Designing a minibinder against a galectin from Sitophilus oryzae

The target is a galectin from Sitophilus oryzae, with this sequence: MAHLSVIPGGPRPGLTIRVRGQAHPTGDRFIVDLQNGPDPSPRDIPFHISVRLNQGYVARNTLRHGNWDAEIGEGSLPILKGQPFDISITVEPHRYIVYINGQYFCEYPHRLPFDQVSHIYVHGDCSVHGVTFENYGPGHHHHHPPPHHGPPHGGPQPHFTNF

The starting design is a 68-residue minibinder: MAGPSAEEARAILEALMNALGVPPEARRRLRRLQRRYRGRVIRVEVDGVLYAFDAHREALFIYRRRRQ

The predicted pose of the binder on its target:
């Protein structure tokens, strides 16, 4: 099932986004995109992660004004078909740091500024069970995200309310 | 179009809480609210962590603020 969510307060150094779910038993691939805007087909994807279950590797790339940069595909495939997965992406000033299933996987130097990232989009041959935003915070003196970036194309926003 | 039944949503919530290792206090509060509400999203805050269950997306969203 596809999942599109706003990143609360936008990306900041130290923010960790953790996606947990299950790869489909007969799936070909699934994608985790840190993208500009709420469109399922954006023109800019600063950090694209494609887990290629059939091809046996994890592709990393950037979509820049509708055009793919050079792909990085080095490393193992630490996610098996039909198995749970845990992908953790931490934003650092100069790169993203990725852990998969608790193990360091890669770093990815920023090809586009990380402040262009406003949404996370997970789609393809997986089921998303949970999305965790760790070390997020409201930006100093920032407004709430504009309403039109919210409900129709994103998941719940963080509101700390009593029920 | 139509979301899961209350019974289906309860089963989904239980499976998610197990898969994600949700702490006991948060589980108890999520169960209580899920029984009470037929809405799409249930929110609880426990120990500074916000848990949001979206039955239609069959997913749990977890928000942990920066510690400091």
């Amino acid at each position: 099932m596809a999942h599109l969510s706003v990143i609360p307060g936008g990306p900041r150094p130290g923010l960790t986004i953790r996606v947990r779910g299950q790869a489909h038993p007969t799936g070909d691939r699934f994608i985790v995109d840190l993208q500009n805007g709420p469109d399922p087909s954006p023109r800019d994807i600063p950090f694209h992660i494609s887990v290629r279950l059939n091809q046996g590797y994890v592709a990393r790339n950037t979509l820049r004004h509708g055009n793919w940069d050079a792909e990085i595909g080095e490393g193992s495939l630490p996610i098996l078909k039909g198995q749970p997965f845990d992908i953790s992406i931490t934003v650092e000033p100069h790169r993203y740091i990725v852990y998969i299933n608790g193990q360091y996987f890669c770093e990815y130097p920023h090809r586009l500024p990380f402040d262009q990232v406003s949404h996370i989009y997970v789609h393809g041959d997986c089921s998303v069970h949970g999305v965790t935003f760790e070390n997020y915070g409201p930006g100093h003196h920032h407004h709430h995200p504009p309403p039109h970036h919210g409900p129709p194309h994103g998941g719940p926003q963080p509101h700390f309310t009593n029920f | 179009m139509a979301g899961p039944s209350a019974e289906e949503a309860r089963a989904i919530l239980e499976a998610l809480m197990n898969a994600l290792g949700v702490p006991p206090e948060a589980r108890r509060r999520l169960r209580r609210l899920q029984r009470r509400y037929r809405g799409r999203v249930i929110r609880v805050e426990v120990d500074g962590v916000l848990y949001a269950f979206d039955a239609h997306r069959e997913a749990l969203f977890i928000y942990r603020r920066r510690r400091q």

All structures and effects on binding described here are computed predictions, not laboratory measurements.

The first candidate makes two mutations, I62M and R65W, in the starting design, which is our template until something improves on it. I62, in the binder's third strand, forms backbone hydrogen bonds with target V131 and F133 and rests against T132, while loop residue R65 lies against target Y136. Per the model, binding drops sharply, and no reliable bound arrangement emerges. Methionine may support the strand less well than β-branched isoleucine, or tryptophan may be too bulky, but the two effects cannot be separated.

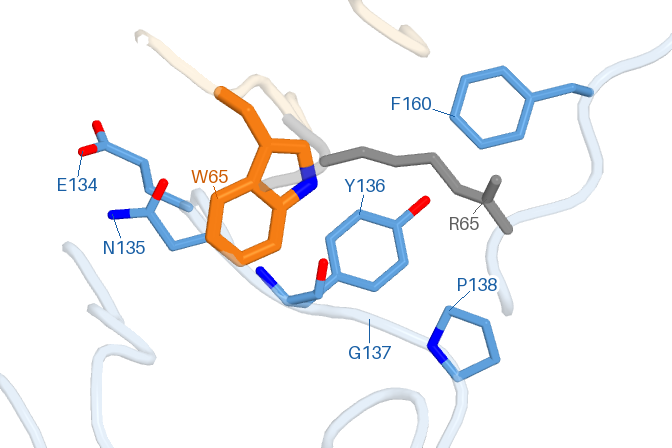
R65W on the template's pose near target E134, N135 and Y136, with the old side chain gray, the new one orange and target residues blue. The close-ups each come from a single predicted structure, whose polar contacts are dashed; only those that persist from model to model count as bonds in the text.

Next comes H56E, at a binder loop position that only grazes target M1. With this mutation, binding should strengthen, and the candidate becomes the template. E56 still only grazes M1, but binder R57 gains a backbone hydrogen bond to target H3, while binder F61 loses contact with H3. The benefit may therefore be indirect, with glutamate settling the loop in a more useful position.

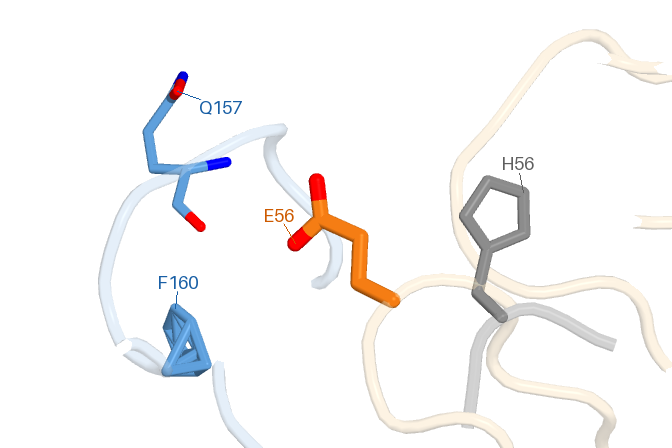
H56E, with target Q157 and F160.

R57L, A59F and Y63L are tried together. R57 lies against target H3 and hydrogen-bonds to it, while in the third strand A59 brushes target H3, V128 and H129, and Y63 sits against target P8, F133 and Y136. With the template as the baseline, the trio greatly lowers predicted affinity, leaving the binder without a dependable placement. Loss of arginine's polar group, crowding at position 59 and loss of the tyrosine ring could each contribute.

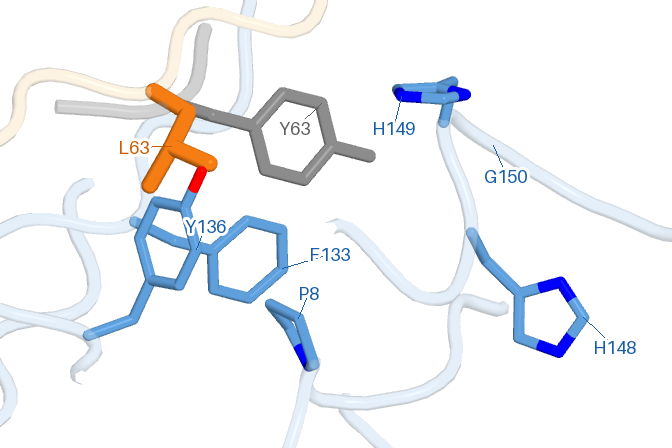
Y63L on the template's pose, near target P8, F133 and Y136.

Y63R alone changes the tyrosine that meets target P8, F133 and Y136. This candidate is predicted to bind far more weakly than the template, with no trustworthy complex. A proline and aromatic rings offer good surfaces for another ring, and a flexible, charged arginine probably fits them poorly.

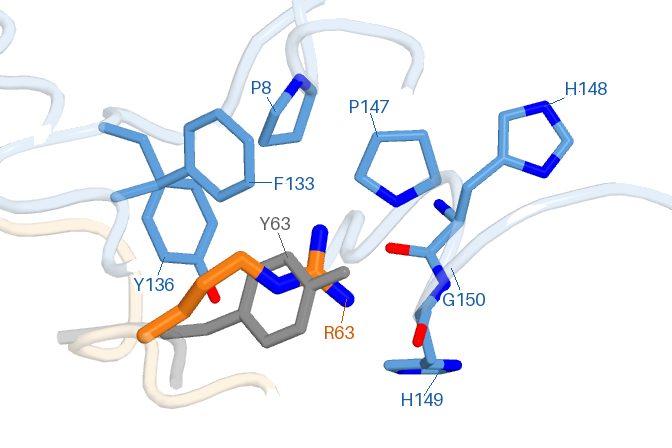
Y63R on the template's pose, near target P8, F133 and Y136.

R40L alters a binder loop residue that has no lasting contact with the target. In predicted binding, the advantage goes to the template by a wide margin, and the model cannot place the candidate with confidence. The contacts do not explain this, though arginine may help shape the binder's own loop.

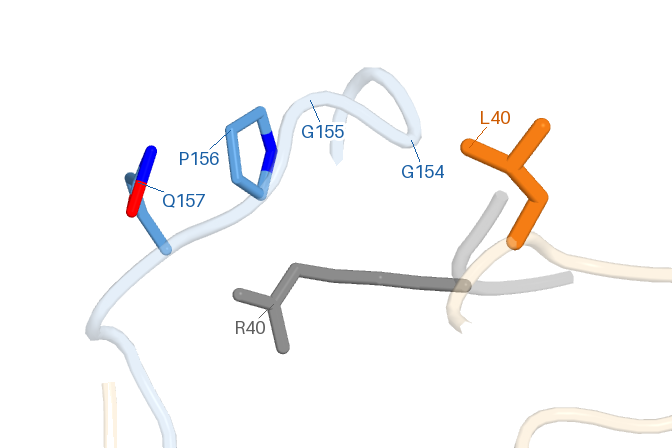
R40L on the template's pose, near target G155, P156 and Q157.

The next candidate pairs L20H with L60Q. L20, in the first helix, nestles against target R20, H129 and G130, and L60, in the third strand, pairs its backbone with target H129 and V131. Modelled binding moves steeply downward, and no convincing complex forms. Both mutations put polar groups in place of leucine, which may loosen the hydrophobic packing that holds helix and strand against the target.

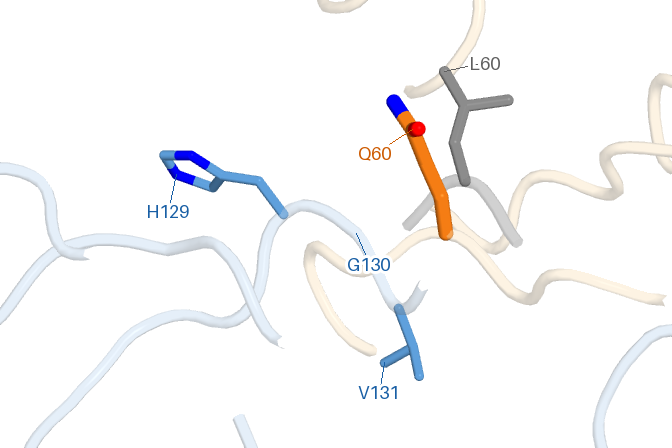
L60Q on the template's pose, beside target H129, G130 and V131.

R40I, E45F and E56K follow. Neither R40 nor first-strand E45 keeps a hold on the target, and E56 brushes target M1. When these are applied, binding should weaken greatly, and the binder's position becomes uncertain. The candidate loses R40, exchanges an acid for a large hydrophobic ring and reverses the charge at position 56, so no single cause can be assigned.

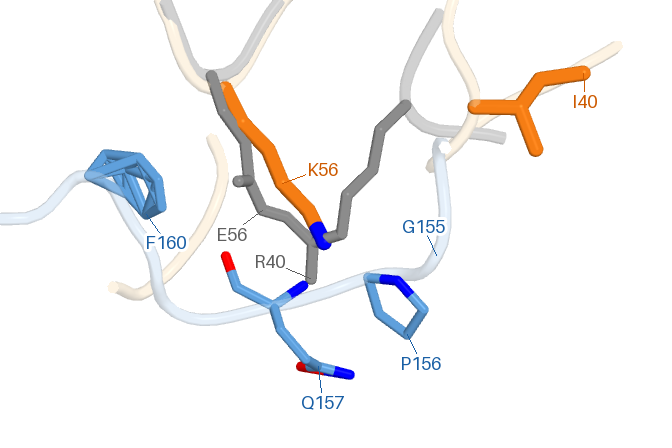
R40I and E56K on the template's pose, near target P156, Q157 and F160.

Now consider R40V, R43S and R57Y. In this template, R40 and first-strand R43 make no persistent target contact, whereas R57 packs and hydrogen-bonds with target H3. Together the mutations take computed affinity far below baseline, with no reliable docking. Tyrosine may be unable to stand in for R57, although replacing R40 could be enough by itself.

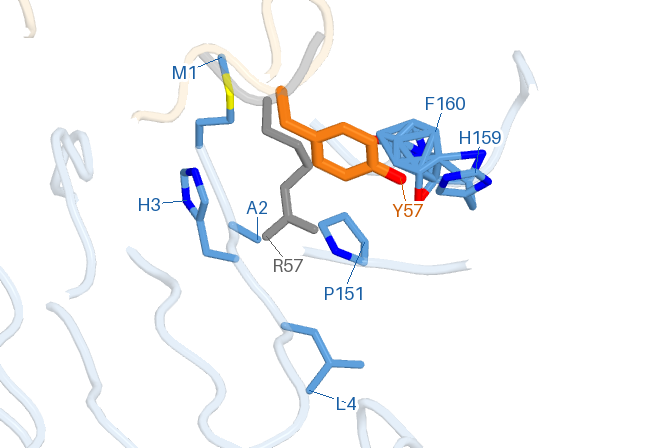
R57Y on the template's pose, near target M1, H3 and L4.

G21N and A55S change two binder loop residues, neither in steady contact with the target. This candidate is expected to bind more strongly than the template, and replaces it. The new side chains make no steady contact either, but the binder shifts on the target. Small polar residues can stabilize turns through local hydrogen bonds, which might be the reason, though neither mutation is tested alone.

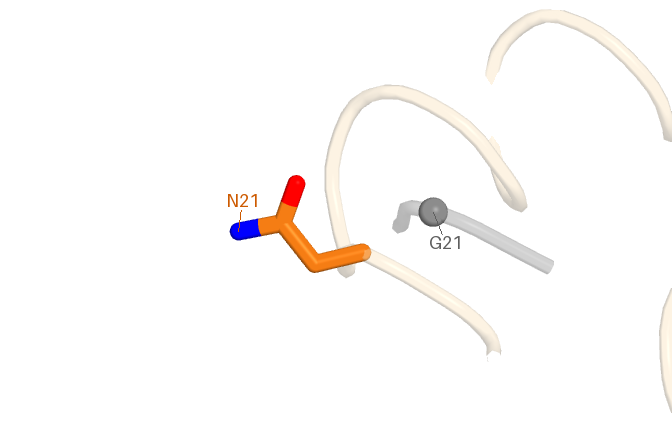
G21N, with no target residue near enough to draw.

A52V enlarges a second-strand residue that has no regular contact with the target. Against the template, predicted binding is roughly a tie, so the mutation is not kept. The binder shifts and V52 grazes target P156, a touch apparently too light to matter.

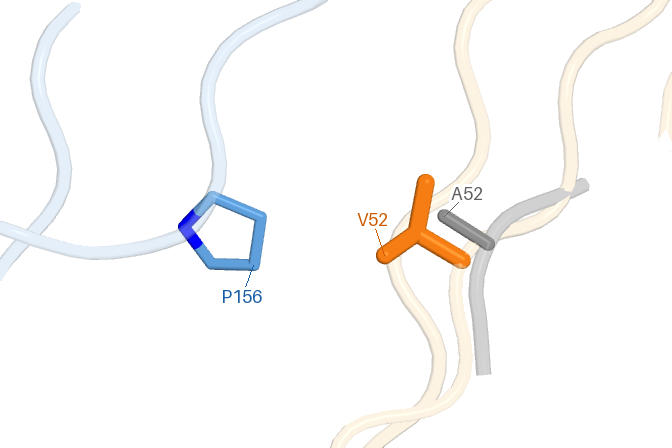
A52V, with target P156.

P4A changes a loop residue near the binder's N-terminus, with no stable target contact. Per the model, binding moves downward, and the template stays. A4 makes no stable contact either, so the interface offers no explanation. Proline's rigidity may help organize the start of the first helix.

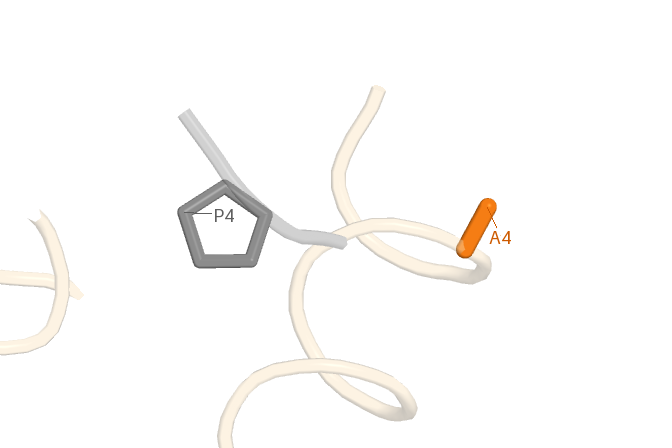
P4A, with the template laid onto the candidate's pose and no target residue near enough to draw.

L16V, R40W and R57V come as a group. First-helix L16 leans on target H129, R40 has no steady partner on the target, and R57 now hydrogen-bonds to the backbone of target L4 as well as engaging H3. With these mutations, binding should become much weaker, and the model finds no secure placement. Valine has less reach than leucine and none of arginine's side-chain hydrogen bonding, but the change at position 40 again clouds the interpretation.

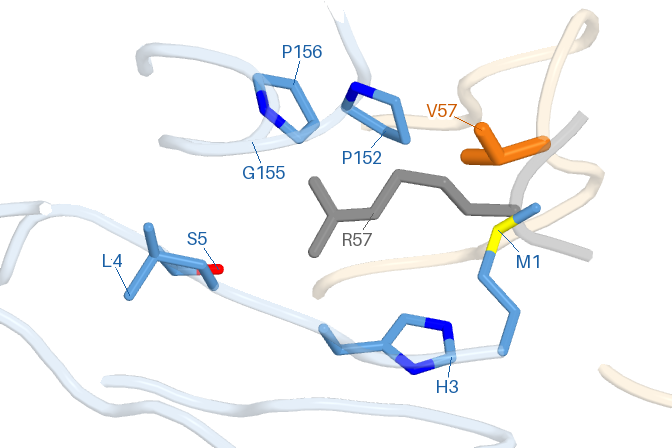
R57V on the template's pose, near target H3, L4 and S5.

R67N alters the binder's C-terminal tail, where arginine just brushes target N135. The mutation keeps predicted affinity near baseline and is not carried forward. N67 has no steady contact and the binder shifts, which suggests that the original touch contributes little.

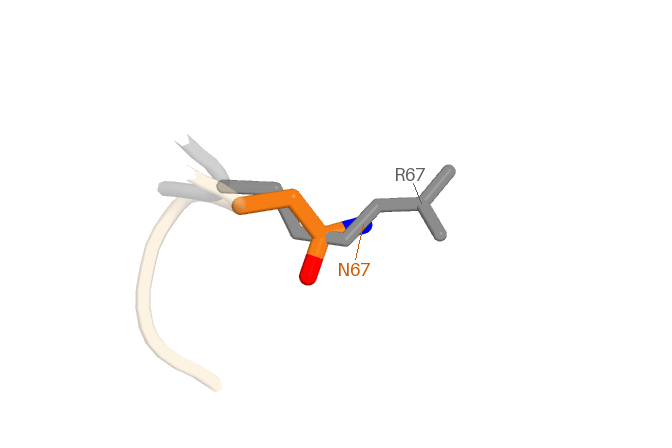
R67N, with no target residue near enough to draw.

The next candidate combines V41L, R43A and L60I. In the first strand, V41 has no lasting target contact and R43 skims target P156 and Q157, while L60 pairs its backbone with target H129 and V131. This binder is predicted to bind more strongly than the template, and takes its place. L41 now packs against target P158, A43 meets target F160, and I60 keeps the backbone pairing. Plausibly, leucine adds reach, alanine leaves room for the phenylalanine ring and isoleucine suits the strand, but the gain belongs to the set as a whole.

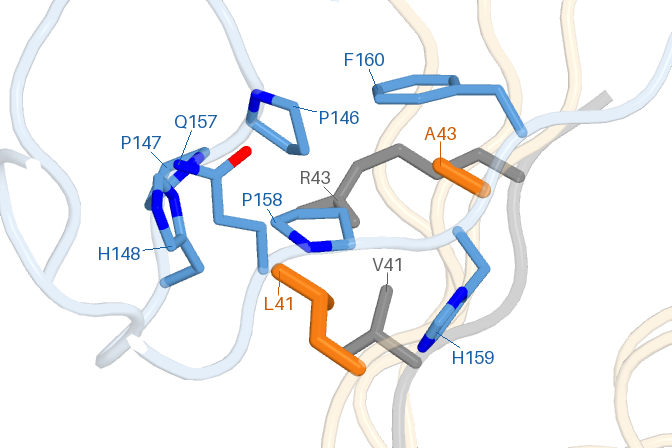
R43A and V41L, with target Q157, P158, H159 and F160.

E25Q, R40K and E45D are all conservative mutations. Second-helix E25 and loop R40 lack steady target contacts, and E45 lightly touches target N162. Predicted binding heavily favors the template, and the candidate has no well-defined bound position. The contacts say little about why. If position 40 is responsible, positive charge alone is not enough there, but the other two mutations leave this open.

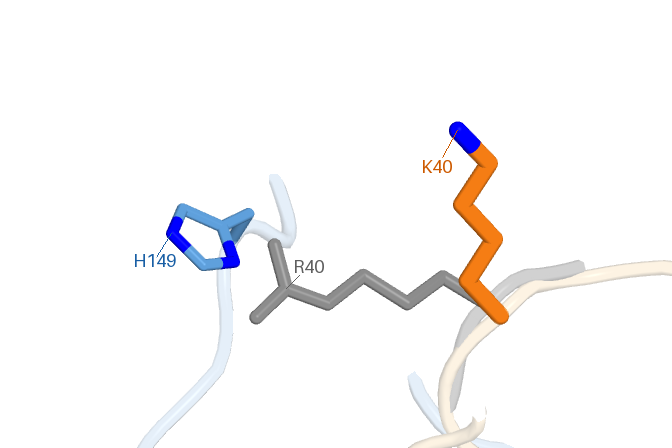
R40K on the template's pose, near target H149.

R29T, R32V and V44Q are tested together. In the second helix, R29 grazes target N162 and R32 has no steady target contact, nor does V44 in the first strand. Computed binding falls a long way, with no credible complex. The cause may lie in the binder's fold, since β-branched residues suit helices poorly and glutamine replaces a hydrophobic strand residue.

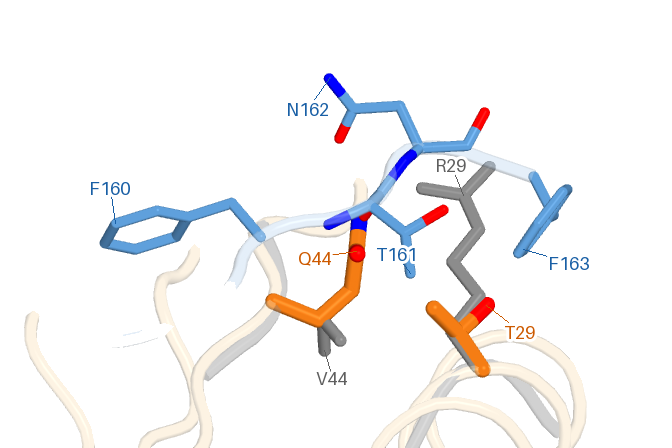
R29T and V44Q on the template's pose, near target F160, N162 and F163.

E58G removes a third-strand side chain that lightly touches target V128 and H129. With this mutation, binding should weaken greatly. G58 keeps the same faint contacts, but the binder shifts. Glycine's flexibility may unsettle the strand just before it pairs with the target.

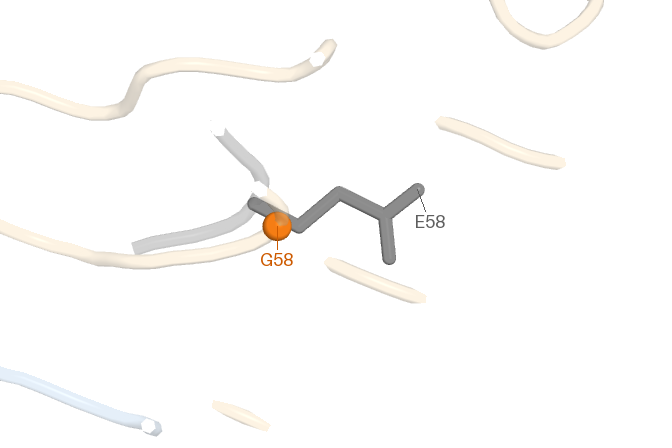
E58G, with no target residue near enough to draw.

The best design overall carries G21N, V41L, R43A, A55S, H56E and L60I. It is predicted to bind far better than the starting design, with a confidently modelled interface, and has this sequence: MAGPSAEEARAILEALMNALNVPPEARRRLRRLQRRYRGRLIAVEVDGVLYAFDSEREAIFIYRRRRQ

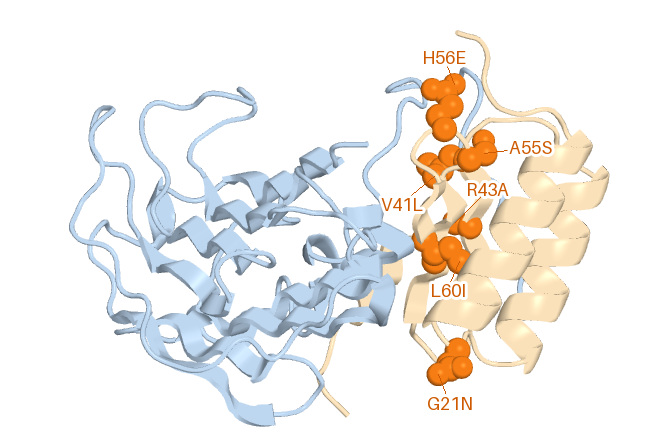
The final complex, with the target pale blue, the binder pale orange and the side chains that differ from the start as orange spheres.

The predictions favor a binder that extends the target's β-sheet. Binder I60, I62, R64 and R65 pair through their backbones with target H129, V131, F133 and N135, and F61 rests on target V131. Strand-forming hydrophobic residues suit positions 60 to 62, and an aromatic ring suits position 63, where tyrosine meets target P8, F133, Y136 and P145 to P147.

Around that strand, the modelled interface uses nonpolar side chains at binder L16, A19 and L20 to cover target H129, and at L41, A43 and L50 to meet target P158 and F160. A long hydrogen-bond donor appears to suit position 57, where arginine engages target H3, L4 and S5, and glutamate is favored over histidine at position 56.

The single mutations that the predictions advise against are Y63R, E58G, R40L and, less severely, P4A. Polar residues at binder positions 20 and 60 and replacements for R57 are also suspect, though tested only in combination. Every candidate that replaces R40 is predicted to bind far worse, so even a residue with no steady target contact can be worth keeping.